Mutating a nanobody against a Halomonas AAA domain-containing protein

The target was an AAA domain-containing protein from Halomonas, possibly a single domain of it: MSVVIVYGEQGSGKSPLTESLTRLYRLANVVDEWDGKSPSVTDMGNLPGGCLVLTNAEVAVCQEHSTIYLHVEQAKALVAKVRSAA

The starting binder was this nanobody: QVQLVESGGGLVQVGGSLRLSCVVSGSTFSDKDVGWYRQAPGKRREMVADILDSGKTIYAGSVKGRFTISRDNAKKTSYLQMNNVKPEDTGVYYCRLGLIDEYWGQGTQVTVSS

Predicted complex (target, then binder):
């Protein structure tokens, strides 16, 4: 698993989730304000330790094995569930 | 065994409506997110809508305002109401249960004709 993409409108609360998500998915790198184009998902997936990606660009969410897409509301719910289970 | 069975697909005219159902057996339901995806010929399987266990809904931009996802936890069922359908809505529609440890249905065909 190399790339986790969190998408949602500007100001929807993506950035505060960074520490929780990098810890949960064991991701070493963060790309903030990704424009949906550069760097490519492949380039980000080649980064040692994987990558958390935050974007307000429109994303075509597709079923993919190596890339996880989380809408910001899904990401918030996931972080909340992990915190309450601890 | 966990089973997801989609139904309600078929032929629908442009501008028409169709309601899809996904019935879940063999798993808990109310504690999991449910999603609807679609795959057109030559394309990847793309997200259409998702409904979280909290009841919050998420839609692909291409279907916002036209499709509505819902769930009935007592029946372990999710629904996708498709209104004002367009030719680009043609495809096989799949139900997904869960986000991390997900299960998938076998799909139901929707064909939008002019």
């Amino acid at each position: 698993m190399s790339v986790v993409i969190v998408y949602g409108e500007q100001g929807s609360g993506k950035s505060p989730l960074t520490e929780s998500l990098t810890r949960l998915y064991r991701l070493a790198n963060v790309v903030d304000e990704w424009d949906g184009k550069s760097p490519s998902v492949t380039d980000m997936g080649n980064l040692p330790g994987g990558c958390l990606v935050l974007t307000n660009a429109e994303v075509a969410v597709c079923q993919e094995h190596s890339t996880i897409y989380l809408h910001v509301e899904q990401a918030k719910a996931l972080v909340a569930k992990v915190r309450s289970a601890a | 065994q966990v089973q997801l069975v989609e139904s309600g697909g078929g032929l629908v005219q442009v501008g028409g409506s169709l309601r899809l159902s996904c019935v879940v057996s063999g798993s808990t339901f109310s504690d999991k997110d449910v999603g609807w995806y679609r795959q057109a010929p030559g394309k990847r399987r793309e997200m259409v809508a998702d409904i979280l266990d909290s009841g919050k809904t998420i839609y692909a931009g291409s279907v916002k305002g036209r499709f509505t996802i819902s769930r009935d936890n007592a029946k372990k069922t999710s629904y996708l109401q498709m209104n004002n359908v367009k030719p680009e809505d043609t495809g096989v529609y799949y139900c997904r249960l869960g986000l991390i440890d997900e299960y998938w249905g076998q799909g139901t065909q929707v064909t939008v004709s002019s």

Residues are numbered sequentially along each chain, not by an antibody scheme. All structures and binding outcomes here were computed, and none was measured.

The site comprised a target helix carrying E73, Q74, L78 and K81, the preceding strand with L70 and H71, and a loop including V61 to Q63. The nanobody's CDR2 faced the helix, its CDR3 reached L70 and L78, and its framework lay against the loop. Below, mutated positions are the binder's, and the residues they touch are the target's.

1. The first design carried K56S/I58Y in CDR2. K56 had formed a salt bridge with E73, and I58 had packed against H71 and Q74. Predicted binding showed a large loss relative to the starting nanobody. No reliable pose emerged. Serine cannot replace the charge and tyrosine may have crowded the site, but the two effects could not be separated.

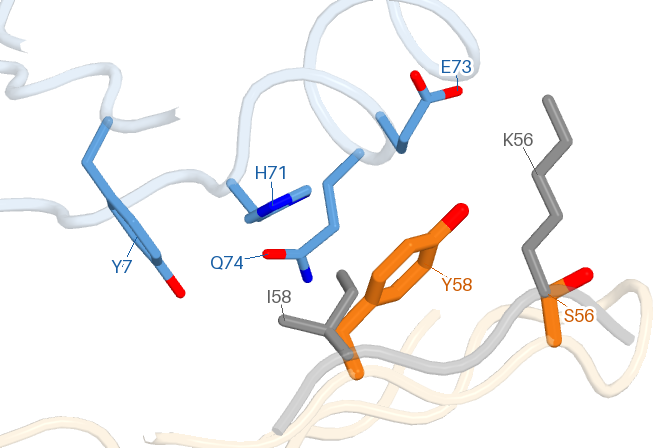
K56S/I58Y beside target H71, E73 and Q74, with old side chains in gray, new ones in orange and target residues in blue. Dashes in these pictures mark polar contacts in a single prediction; some don't hold up in repeat predictions, and the text doesn't count them.

2. L52N/I58W/L99Y replaced three aliphatic side chains. L52 had rested on E73 and Q74, I58 on H71 and Q74, and L99 on L70 and Q74. The change hurt predicted binding badly, and the binder could not be placed with confidence. Reshaping so much of the packing around Q74 at once may have spoiled the fit.

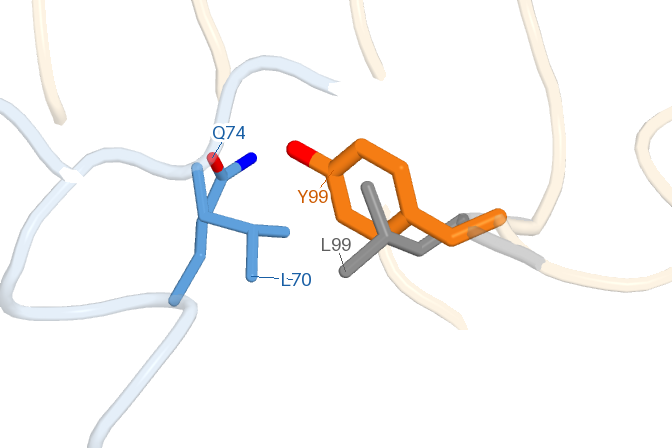
L99Y near target L70 and Q74, with the variant laid onto the earlier design's pose.

3. G98L added a side chain in CDR3, where the glycine had made no steady contact. Predicted binding got better, and this design became the current lead. L98 packed on L70 and the pose shifted. Binder D33 gained a hydrogen bond to Q74, R96 gained one to the Y69 backbone, and I100 reached L24, while the framework gave up its backbone hydrogen bonds to V61 and Q63. The leucine probably supplied a hydrophobic anchor on the strand, around which the binder resettled.

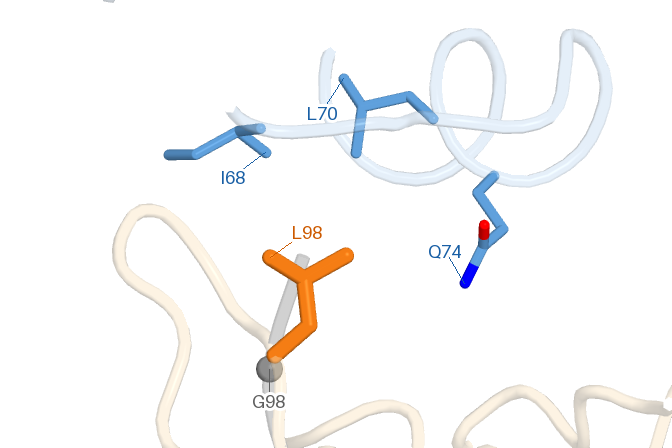
G98L among target I68, L70 and Q74, with the old binder laid onto the new pose.

4. Next came L52M/L99Y/E102D. In the shifted pose, L52 had packed on Q74 and E102 on I68, while L99 had only grazed Y25, L78 and K81. The result was a predicted gain over the current lead, and all three mutations were kept. M52 spanned E73 and Q74, Y99 packed on L78, and the shorter D102 just brushed T67 and I68. Better coverage of the helix is a plausible reason, though no mutation was tested alone. L99Y had also been in design 2, so its company or the pose seems to matter.

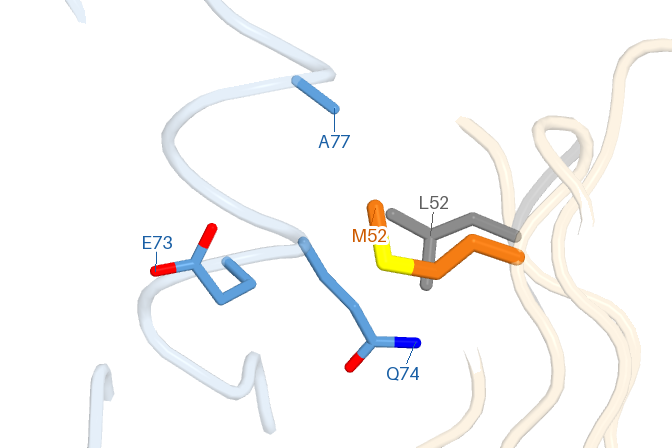
L52M beside target E73, Q74 and A77.

5. T57P/D101T changed a CDR2 residue with no steady contact and a CDR3 residue that had scarcely reached I68. The pair helped predicted binding and was carried forward. T101 packed on I68, P57 stayed off the target, and binder K56 lost its packing on E73 but kept the salt bridge. Threonine probably suits a hydrophobic neighbor better than a carboxylate does, and proline may have stiffened CDR2. Either could account for the gain.

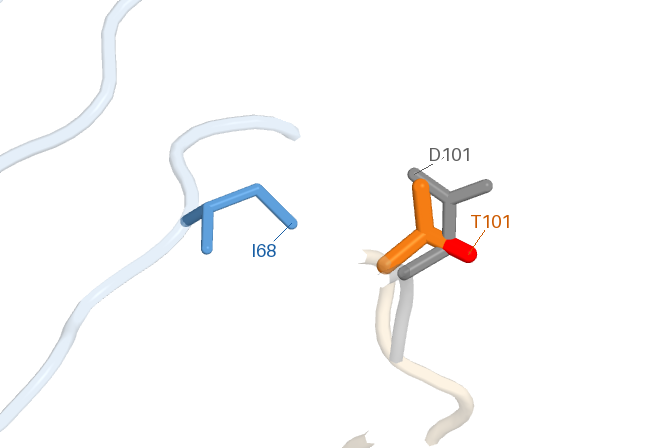
D101T next to target I68.

6. D33F put an aromatic ring in CDR1, where the aspartate had hydrogen-bonded to Q74. Predicted binding got worse. F33 packed on Q74, A77, L78 and K81, and contacts appeared elsewhere, including Y99 on K81, but I58 lost touch with Q74. The added packing apparently did not repay the loss of a polar partner for the glutamine's amide.

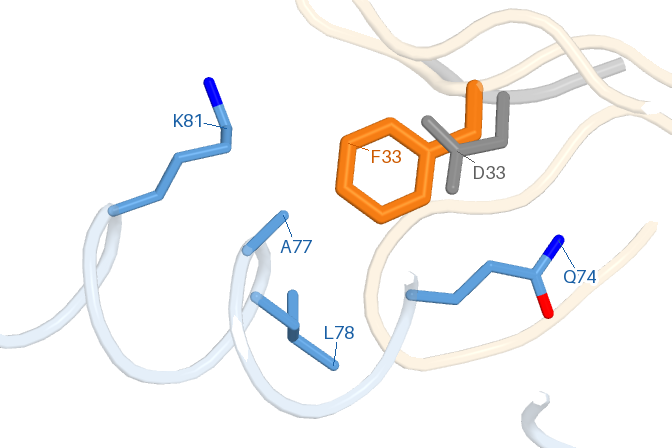
D33F against target Q74, A77, L78 and K81.

7. D53N/K56Q/L98Y neutralized the salt bridges from D53 to K81 and from K56 to E73, and enlarged the residue that had packed on L70. The predicted result fell far below the current lead, with no dependable pose. Amides cannot reproduce charge pairing, and the tyrosine may have been too bulky, so several explanations remained open.

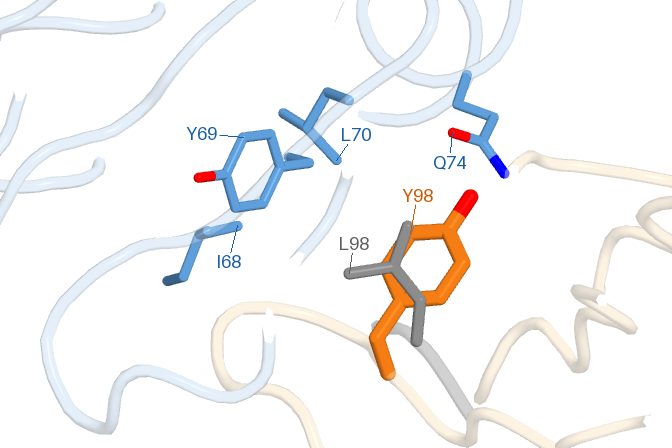
L98Y near target I68, Y69, L70 and Q74.

8. D50F/K56L made two charged CDR2 residues hydrophobic. D50 had hydrogen-bonded to Q74, and K56 had paired with E73. The change was predicted to hurt binding severely, and the modelled placement was uncertain. This polar part of the helix probably needs partners that can replace the water it loses on binding.

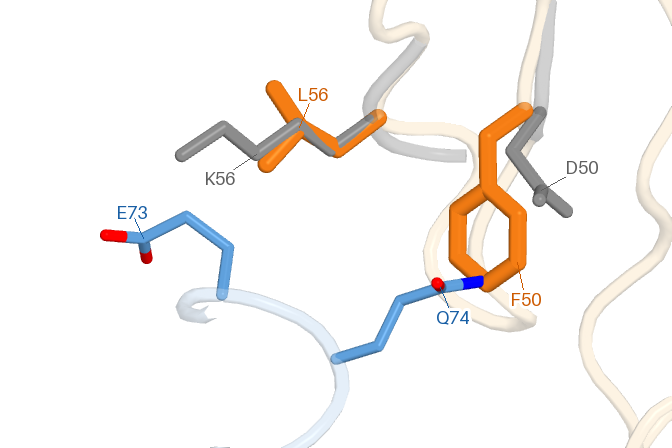
D50F/K56L near target E73 and Q74, with the variant superimposed on the earlier design's pose.

9. D53N/R96K/T101S made three conservative swaps. D53 had paired with K81, R96 had hydrogen-bonded to the Y69 backbone, and T101 had packed on I68. Predicted binding got much worse, and no convincing pose was found. Each swap removed a potentially useful feature: a charge, a guanidinium group or a methyl group. Which mattered most was unresolved.

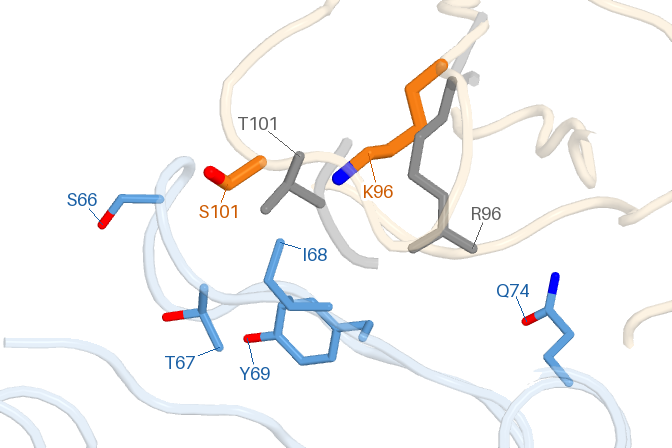
R96K/T101S near target I68, Y69 and Q74, with the variant laid onto the earlier design's pose.

10. L98N exchanged the leucine on L70 for a polar residue of similar size. The outcome was a large predicted loss against the current lead. N98 made only glancing contact with I68 and L70, and binder D50 still touched Q74 but no longer hydrogen-bonded to it. This single mutation suggested that position 98 needs hydrophobic character as well as volume.

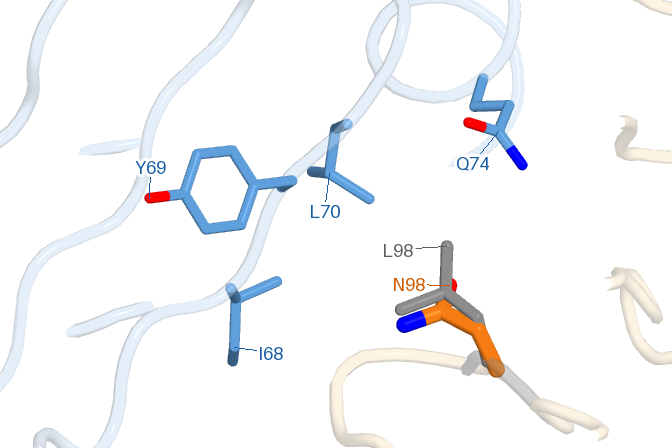
L98N among target I68, Y69, L70 and Q74.

11. R96Y replaced the arginine that had hydrogen-bonded to the Y69 backbone. It hurt predicted binding greatly. Y96 hardly touched Y69, and the hydrogen bond was gone. Arginine's long, flexible side chain probably delivers a donor to the strand's backbone in a way that a rigid ring cannot.

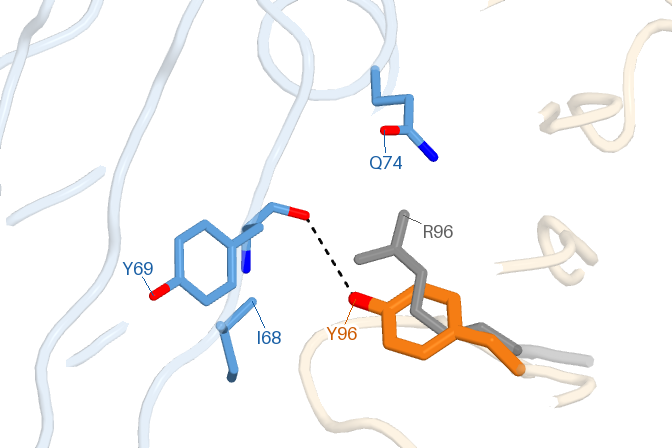
R96Y beside target I68, Y69 and Q74.

12. P57A/I58Y altered the proline, which had no steady contact, and the isoleucine that had rested on H71 and Q74. Predicted binding dropped sharply. A57 stayed clear of the target, while Y58 packed on H71 and E73 instead of Q74. Binder K56 lost its salt bridge to E73, and new packing by R45 and I100 did not compensate. The ring may have displaced the lysine, although removing the proline could also have contributed.

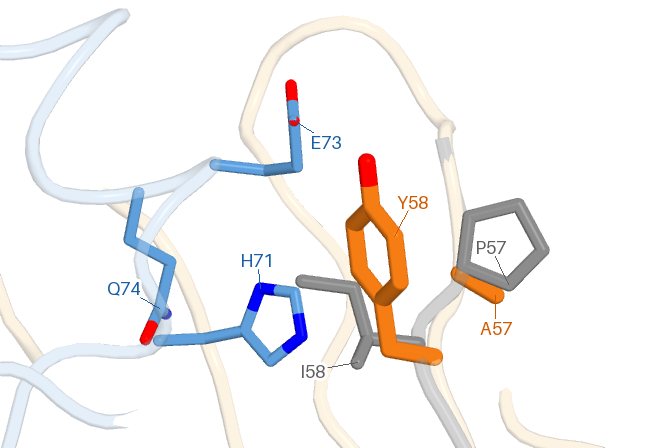
P57A/I58Y near target H71, E73 and Q74.

13. K56R/Y99I changed the lysine paired with E73 and the tyrosine lying on L78. The predicted result was far poorer than the current lead. R56 kept the salt bridge and added packing on E73, whereas I99 barely reached L78. The contacts pointed to the smaller residue at 99, without ruling out a cost from the arginine.

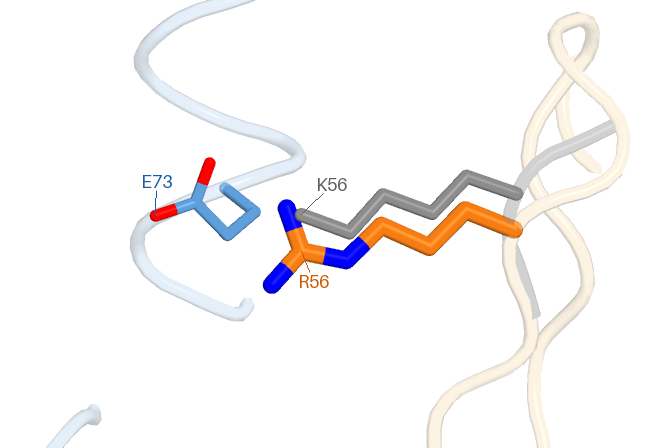
K56R next to target E73.

14. D33F/L98I combined the aromatic replacement of a Q74 hydrogen-bond partner with an isomer of the leucine on L70. Predicted binding suffered heavily. F33 packed on Q74, A77 and L78, I58 again lost Q74, and I98 only skimmed L70 and Q74. The loss exceeded that of D33F alone, suggesting that a side chain branched close to the backbone fits position 98 poorly.

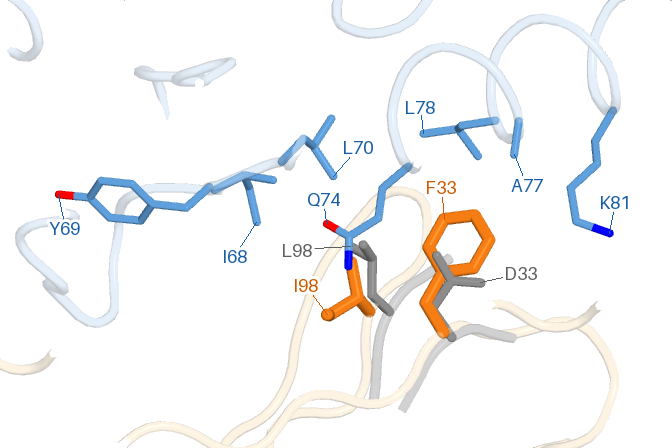
D33F/L98I near target L70, Q74, A77 and L78.

15. D102L made a CDR3 residue hydrophobic where the aspartate had lightly touched T67 and I68. Predicted binding got worse. L102 packed on I68 and no other contact change appeared, so the contacts did not explain the loss.

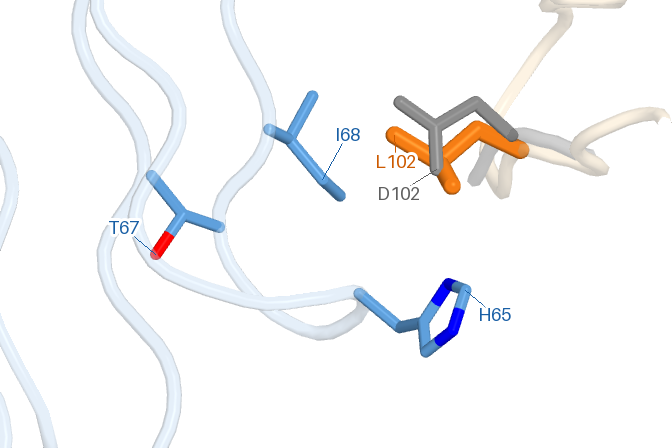
D102L beside target H65, T67 and I68.

16. L98V/Y99W shrank the residue on L70 and enlarged the one on L78. The result was a steep predicted loss relative to the current lead. W99 packed on L78 and K81, and I100 reached L24, but V98 barely met L70 and Q74, and D50 lost its hydrogen bond to Q74. The pattern resembled L98N, implicating weaker packing at 98, though the tryptophan was not tested alone.

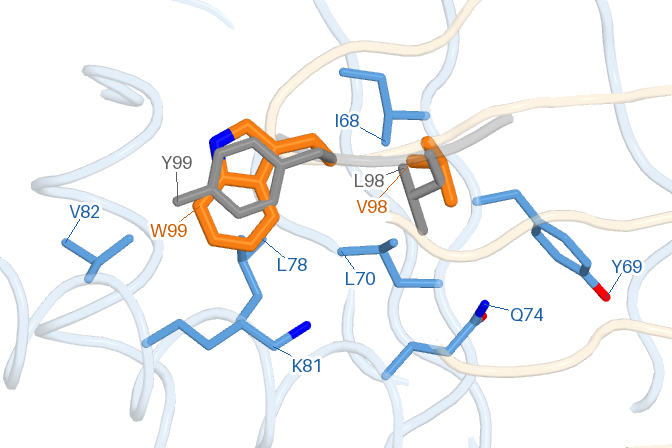
L98V/Y99W near target L70, Q74, L78 and K81.

The best design overall was design 5, carrying L52M/T57P/G98L/L99Y/D101T/E102D. It had a confidently modelled interface and was predicted to bind far better than the starting nanobody.

Its sequence was: QVQLVESGGGLVQVGGSLRLSCVVSGSTFSDKDVGWYRQAPGKRREMVADIMDSGKPIYAGSVKGRFTISRDNAKKTSYLQMNNVKPEDTGVYYCRLLYITDYWGQGTQVTVSS

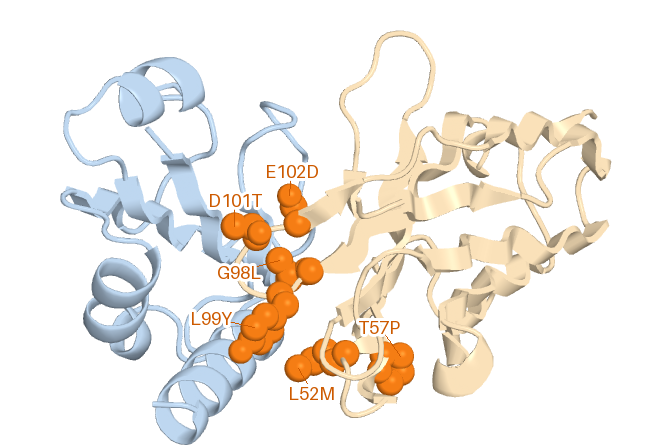
The whole final complex, with the target in pale blue, the binder in pale orange and side chains that differ from the start as orange spheres.

For this target, the predictions favor a binder that combines hydrophobic packing and a backbone hydrogen bond on the strand with polar partners along the helix. Single mutations gave the firmest evidence, supporting leucine at 98 against target L70, arginine at 96 for the Y69 backbone, and aspartate at 33 for Q74. Aspartate was also preferred to leucine at 102.

Combined mutations gave less certain support to binder D50 facing Q74, D53 paired with K81 and K56 paired with E73. The same holds for the packing of M52 and I58 around Q74, Y99 on L78 and T101 on I68. Framework residues Y37, R44, R45 and M47 lay against the target loop from A60 to Q63, but were never varied.

The predictions discourage polar or beta-branched residues at 98, aromatic rings at 33, 58 or 96, and removal of the CDR2 charges. They also warn against chasing extra packing, since designs that added it at the expense of a hydrogen bond or salt bridge to the helix fared worse once the pose had settled around L98.